Researcher: The target is the serine/threonine-protein kinase PLK4 from Drosophila melanogaster.

Target sequence: GPMGQNIPIKRINVPEIGIATELSHGVVQVQFYDGSVVSVIPSMQGGGITYTQPNGTSTHFGKGDDLPFPVRDRVGQIPNIQLKLKTAPLLGS

Starting nanobody: QVQLQESGGGLVQPGGSLRLSCAASGSNFSLLTMGWYRQDPGKGRELVALITTGGSTKYAGSVKGRFTISRDNAKNTVYLEMSSLKPEDTAVYYCNAVLSVLDTYPLNFWGQGTQVTVSS

Co-folded model of the target and the binder:
Amino acid sequence: GPMGQNIPIKRINVPEIGIATELSHGVVQVQFYDGSVVSVIPSMQGGGITYTQPNGTSTHFGKGDDLPFPVRDRVGQIPNIQLKLKTAPLLGS
Amino acid sequence: QVQLQESGGGLVQPGGSLRLSCAASGSNFSLLTMGWYRQDPGKGRELVALITTGGSTKYAGSVKGRFTISRDNAKNTVYLEMSSLKPEDTAVYYCNAVLSVLDTYPLNFWGQGTQVTVSS
Repeated sequence: GPMGQNIPIKRINVPEIGIATELSHGVVQVQFYDGSVVSVIPSMQGGGITYTQPNGTSTHFGKGDDLPFPVRDRVGQIPNIQLKLKTAPLLGS
Repeated sequence: QVQLQESGGGLVQPGGSLRLSCAASGSNFSLLTMGWYRQDPGKGRELVALITTGGSTKYAGSVKGRFTISRDNAKNTVYLEMSSLKPEDTAVYYCNAVLSVLDTYPLNFWGQGTQVTVSS
């Protein structure tokens, strides 16, 4: 599309969880303390969830896919994290 | 991580009333869309009523005017007030919570169910 890069626009430390980043175009990415990463992709960007294990292996889950318990647990924390991101200052402002 | 506990089921005569309760824990209750479903043995669950985070409600046609769903965010509880009960309302009633992640991935959580029996 016409947007080029998907770059960080907000980043916060979430105690006991990890680092949350909001990217341009609305992707929310959380790097957990164990090194795993969850990315939640808004519907306008294709939707779904990407889970990256600490070893770098990534799996994509579409709408309606069952989530393995470790992934489901992590994904369930994201709505609260998104609330915290709403009040965070933009990076480079 | 959302945990749901139903209560309030039981045996009641036709025309009677019951109030079901569902206490939620493990997530911010104000982010949950709450609902009640019911199920006969060997059949799928059917929606009875739901209430959104903003308080909007929807009902199955068969219960409209007789059942009322409500929520108390201070107590993390959703209620189903059932009146003018009929034998066909007999079922296991399940509390449901939906936590939407962004706008794209709903997570569903279910209680263990509470039996409602309407019999003379």

Modeller: All the structures and binding effects here are predicted by computation, not measured in a laboratory.

Researcher: Numbering sequentially along each chain, the nanobody's F109, in its CDR3 loop, rests against target R72. Does F109N bring about stronger binding than the start?

Modeller: No, predicted binding weakens, and the nanobody's placement becomes uncertain. The flat ring probably gives arginine a surface that the small, polar asparagine cannot supply.

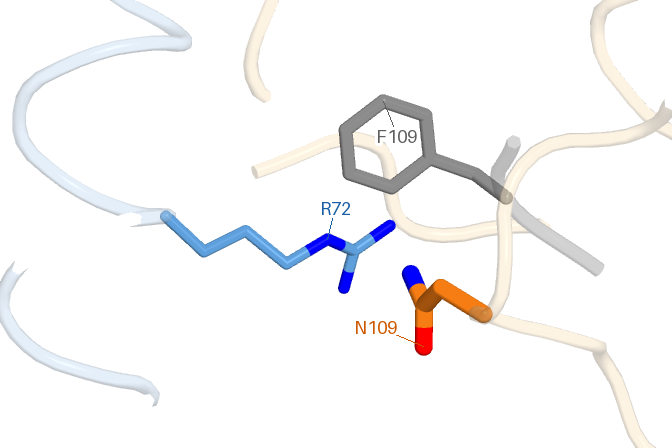
F109N overlaid on the earlier pose near R72, with the old side chain gray, the new one orange and target residues blue. Each close-up shows one of several predicted models, with close polar atoms joined by dashes; the text follows the consensus of the predictions, so the two can differ.

Researcher: Y105, also in CDR3, touches target I49, G62, K63 and L67 and hydrogen-bonds to the D65 backbone. Does Y105L weaken or strengthen the association?

Modeller: It weakens it in the prediction, leaving no dependable pose. Leucine cannot make that hydrogen bond, which may matter in this version of the loop.

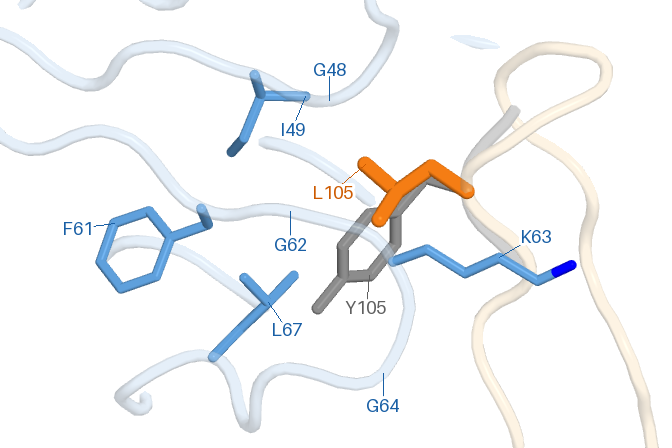
Y105L with target I49, G62, K63 and L67.

Researcher: In CDR3, L102 nestles among target V28, V40, P42 and Q82. Is L102S a stronger binder than the start?

Modeller: No, it is predicted to be weaker, and its position is unresolved. That largely nonpolar patch seems to suit leucine's shape, and serine would leave much of it uncovered.

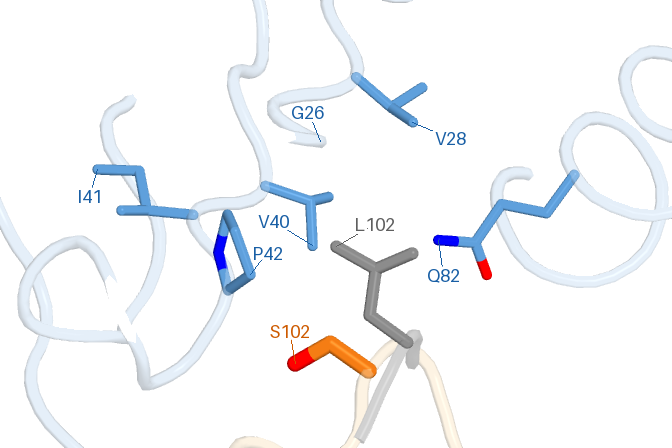
L102S with target V28, V40, P42 and Q82.

Researcher: S100 in CDR3 only grazes target P79, while Y105 lies across I49 and L67. Does S100N/Y105R bring about stronger binding?

Modeller: No, computed binding weakens, again without a reliable pose. Arginine's charge may be awkward beside those nonpolar residues and target K63, but the two changes cannot be judged separately.

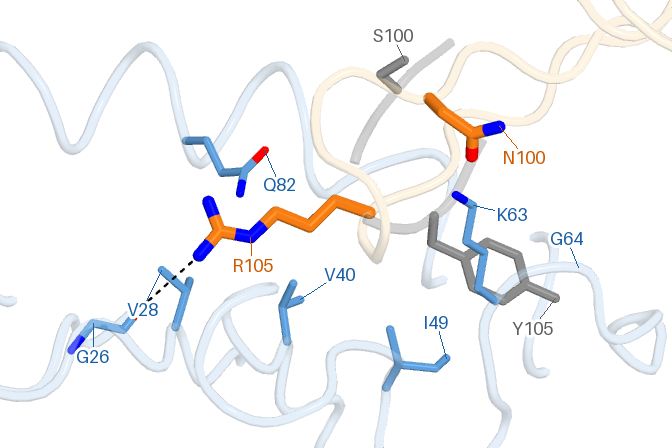
S100N/Y105R with target V40, I49, K63 and Q82.

Researcher: V101 in CDR3 sits among target V40, V75, I78 and P79. Does V101D weaken or strengthen the association?

Modeller: The prediction is that it weakens, with no clear docking position. This hydrophobic hollow probably wants a compact, nonpolar occupant. Aspartate would have to shed water there without a partner for its charge.

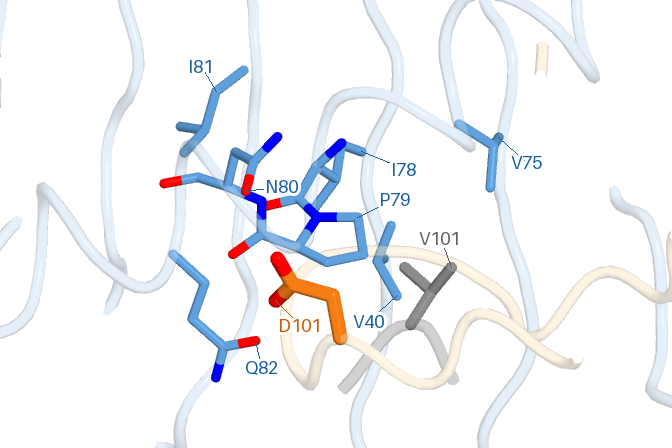
V101D overlaid on the earlier pose, with target V40, V75, I78 and P79.

Researcher: L107 in CDR3 lightly brushes target L67, R72, V75 and G76. Is L107Q a stronger binder?

Modeller: No, it is modelled as weaker, and the pose is doubtful. Even light nonpolar contact may help seal the interface or shape the loop. The starting nanobody remains the best design so far.

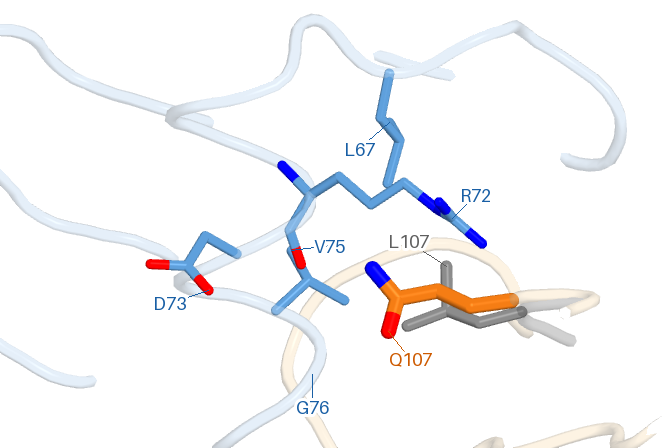
L107Q overlaid on the earlier pose, with target L67, R72, V75 and G76.

Researcher: S100 skims target P79, and the backbone of N108, further along CDR3, hydrogen-bonds to target R72. Does S100K/N108R bring about stronger binding?

Modeller: Yes, stronger binding is predicted, and both changes are kept. K100 still only skims P79 and R108 retains the backbone bond, so the contacts don't explain the gain or show which change supplies it.

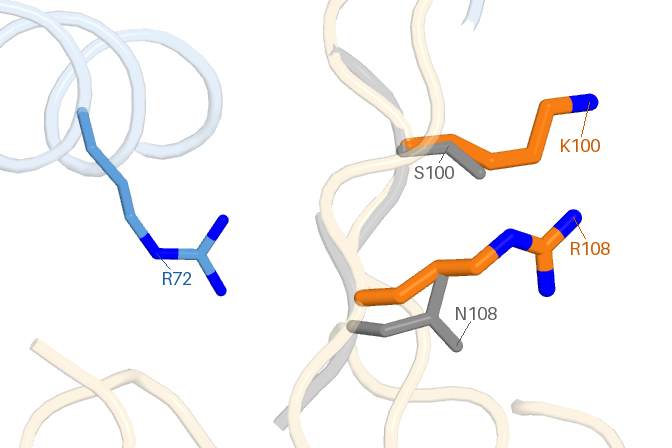
S100K/N108R with target R72.

Researcher: P106 in CDR3 has no lasting contact with the target. Does adding P106K weaken or strengthen the association?

Modeller: It strengthens the computed association and is carried forward. K106 has no lasting contact either, but the nanobody's T104 trades target P42 for G48. Removing proline's rigid ring may let the loop settle differently.

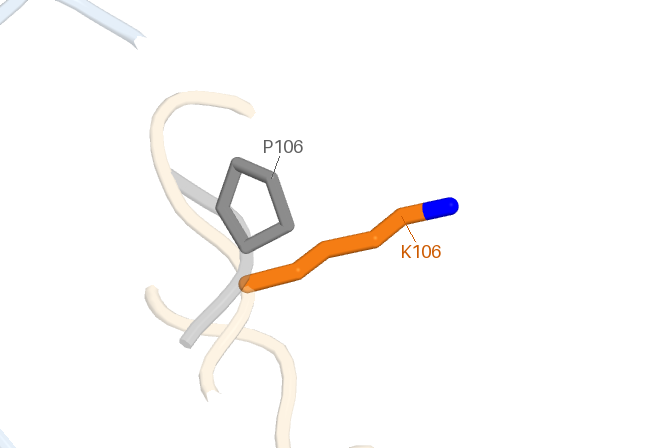
P106K, with no target residue close enough to draw.

Researcher: V101 still occupies the hollow between target V40, V75, I78 and P79. Is V101Y a stronger binder than the best design so far?

Modeller: No, it is predicted to be much weaker. Tyrosine reaches target I49 and hydrogen-bonds to Q82, but loses I78. The nanobody's N28 and L31 also let go of target N80, and L102 loses target V28. The ring seems too bulky, gaining contacts at its neighbours' expense.

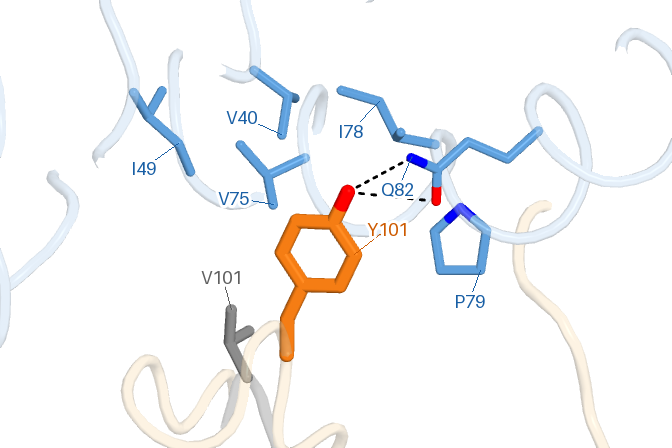
V101Y with the old binder overlaid on the new pose, beside target V40, I49, I78 and Q82.

Researcher: In CDR1, L31 leans on the target's helical P79, N80 and L83. Does L31N bring about stronger binding?

Modeller: No, predicted binding weakens sharply. Asparagine hydrogen-bonds to N80 but gives up the packing, and the nanobody's T104 shifts from target G48 to P42 and S43. A polar bond apparently cannot replace leucine's fit against this helix.

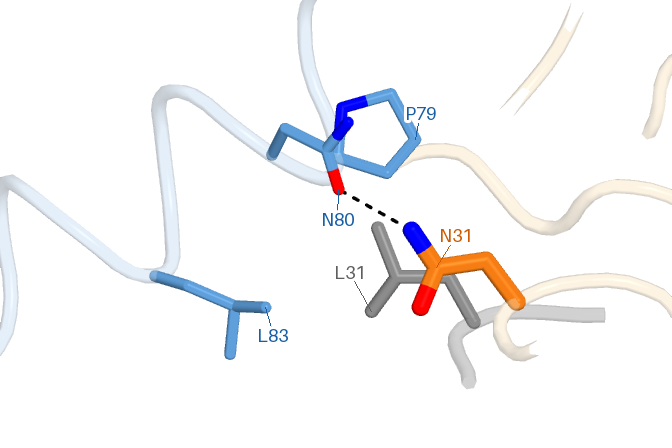
L31N with target P79, N80 and L83.

Researcher: Back at V101, against target V40, V75, I78 and P79, does V101L weaken or strengthen the association?

Modeller: It weakens it greatly in the model, and no trustworthy pose emerges. Leucine is nonpolar too, but longer and branched further from the backbone, so shape seems to matter here as well as hydrophobicity.

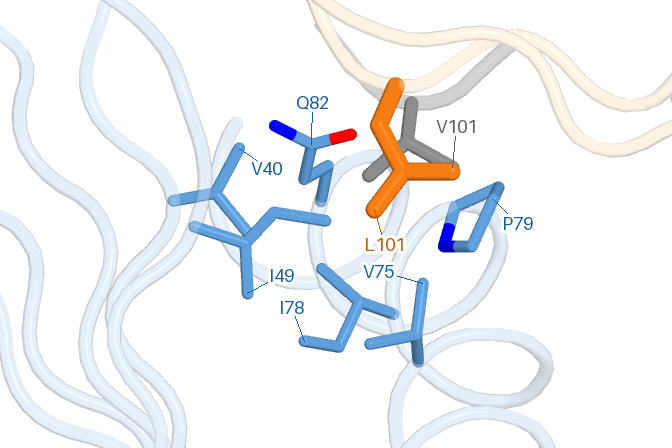
V101L with target V40, V75, I78 and P79.

Researcher: L31 meets target P79, N80 and L83, and L102 meets target V28, V40 and Q82. Is L31F/L102Y a stronger binder?

Modeller: No, far weaker by prediction. Y102 spreads onto target G26, I41 and P42 and hydrogen-bonds to the G26 backbone. However, F31 misses L83, and the nanobody's N28 loses its bond to target N80. The rings may fit less snugly than the leucines, though neither can be blamed alone.

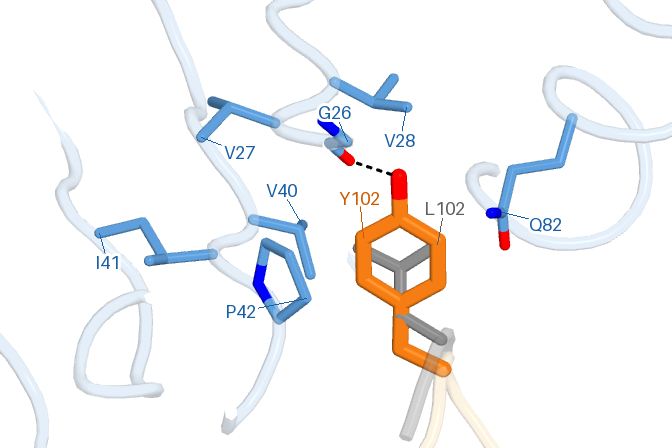
L102Y from the L31F/L102Y design, with target G26, V28, V40 and Q82.

Researcher: With S100K/P106K/N108R in place, Y105 touches target I49, K63 and L67 and bonds to the D65 backbone. Does Y105L bring about stronger binding here?

Modeller: Yes, predicted binding strengthens, making this the best design so far. Leucine keeps I49 and turns to target V75, both good nonpolar partners. The nanobody's T104 gains target V40, and the backbone of its framework residue Q1 bonds to target D73. The same change hurt the starting design, so its value depends on the surrounding loop, perhaps on losing the neighbouring proline.

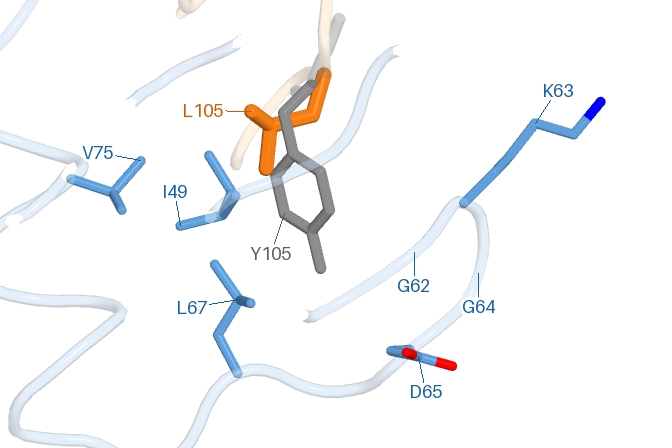
Y105L with target I49, K63, D65, L67 and V75.

Researcher: T104 in CDR3 fits against target V40, I41 and G48 and hydrogen-bonds to the I41 backbone. Does T104K weaken or strengthen the association?

Modeller: It weakens the predicted association severely. Lysine abandons that spot for target K63. The nanobody's V101 loses target V40, L102 trades V28 for G48, and Q1 loses D73. Threonine's compact shape and hydrogen bond probably anchor the loop.

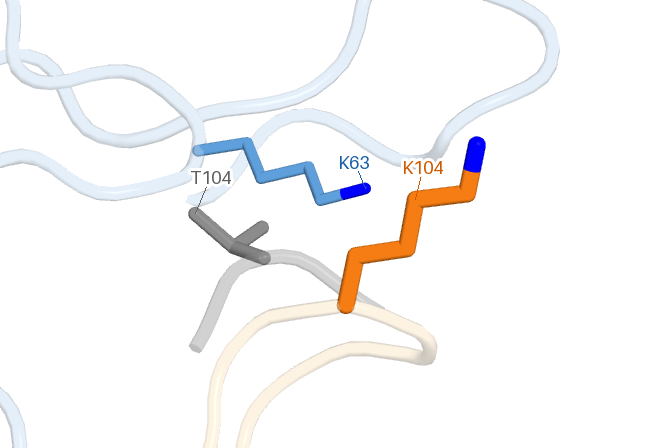
T104K with the old binder overlaid on the new pose, beside target K63.

Researcher: V101 remains enclosed by target V40, V75, I78 and P79. Is V101W a stronger binder?

Modeller: No, it is computed to be much weaker, with no settled placement. Tryptophan probably overfills a space that already seemed too tight for leucine and tyrosine.

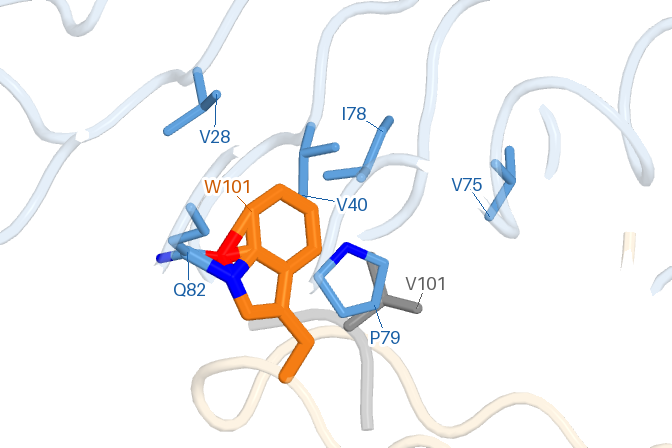
V101W with target V40, V75, I78 and P79.

Researcher: L105 contacts target I49 and V75, while K106 has no steady partner. Does L105Y/K106E bring about stronger binding?

Modeller: No, modelled binding weakens. Tyrosine returns to target K63 and L67 and bonds to the G62 and D65 backbones, but V75 is lost, as is the bond from the nanobody's Q1 to target D73. E106 also lacks a steady partner. This fits leucine's advantage in this loop, though the charge reversal may contribute.

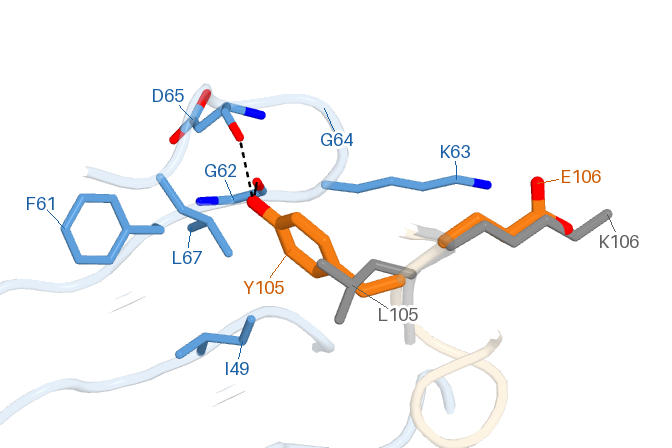
L105Y/K106E with target I49, G62, K63, D65 and L67.

Researcher: T104 holds the target's I41 backbone and touches V40 and G48. Does T104D weaken or strengthen the association?

Modeller: A large weakening is predicted. Aspartate moves to target K63 just as lysine did, and the nanobody's V101, L102 and Q1 lose the same contacts. Since opposite charges behave alike, losing threonine's fit is the likelier cause.

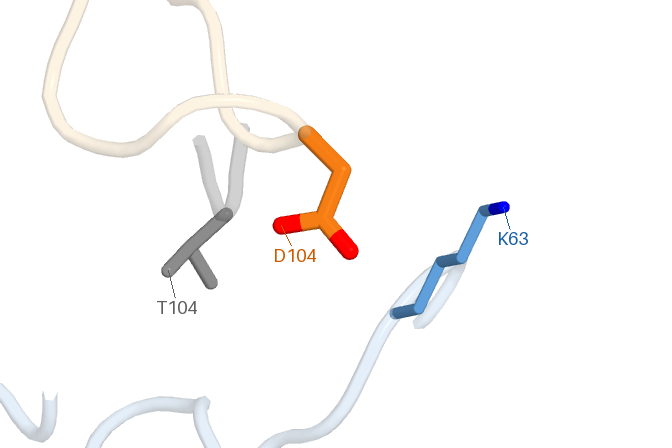
T104D with the old binder overlaid on the new pose, beside target K63.

Researcher: D103 in CDR3 hydrogen-bonds to the side chain and backbone of target S43, and L105 touches target I49 and V75. Is D103M/L105I a stronger binder?

Modeller: No, it is expected to be far weaker. Methionine finds no steady contact, and isoleucine swaps V75 for G48. The pose shifts, pulling V101 off target V40 and L102 off target V28 and Q82. Losing the S43 bonds could unmoor the loop, but isoleucine's different branching may share responsibility.

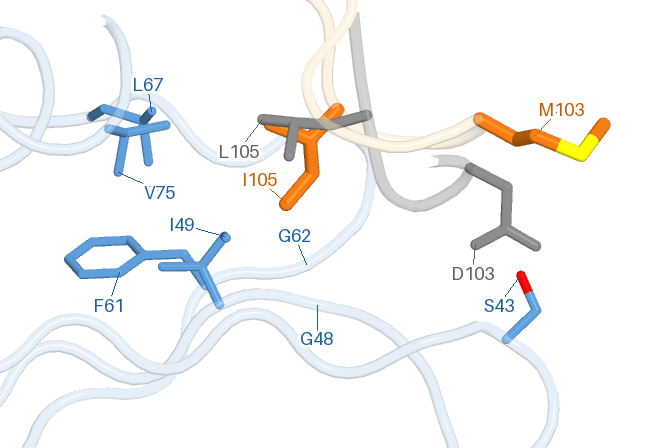
D103M/L105I with target S43, G48, I49 and V75.

Researcher: The nanobody's N28, in CDR1, hydrogen-bonds to target N80. Does N28Y bring about stronger binding?

Modeller: No, predicted binding weakens. Tyrosine rests against target G76 instead, which apparently does not make up for the lost bond.

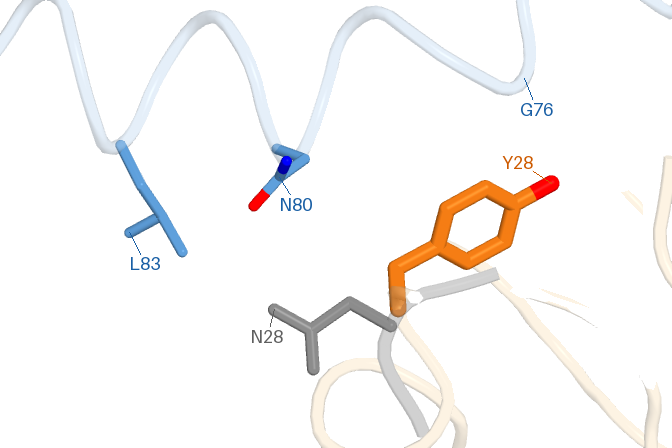
N28Y with target G76, N80 and L83.

Researcher: Which design is best overall?

Modeller: The one carrying S100K/Y105L/P106K/N108R. It is predicted to bind far better than the start, and its modelled interface is well defined.

Final nanobody: QVQLQESGGGLVQPGGSLRLSCAASGSNFSLLTMGWYRQDPGKGRELVALITTGGSTKYAGSVKGRFTISRDNAKNTVYLEMSSLKPEDTAVYYCNAVLKVLDTLKLRFWGQGTQVTVSS

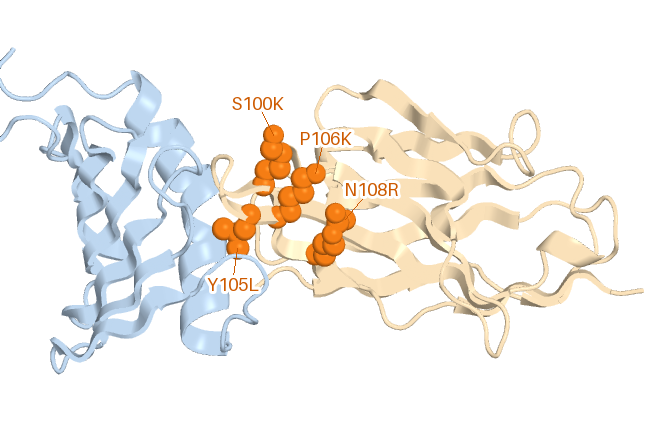
The final complex, with the target pale blue, the nanobody pale orange and the changed side chains as orange spheres.

Researcher: What does this target want from a binder?

Modeller: The predictions favor a closely fitted, mostly nonpolar CDR3. That means valine at 101 among target V40, V75, I78 and P79, leucine at 102 against V28 and V40, and L107 and F109 beside R72. L99 also touches the target, but was never changed. Leucine at 105 is favored alongside K100, K106 and R108, whose own benefit the contacts leave largely unexplained.

Short polar side chains appear to pin the loop, with T104 on the target's I41 backbone and probably D103 on S43. In CDR1, the predictions favor L31 against the target helix and N28 bonded to N80.

They argue against extra bulk or charge at 101, either charge at 104, and polar replacements at 31, 102, 107 or 109. They also caution against chasing a new hydrogen bond at the cost of the packing around it.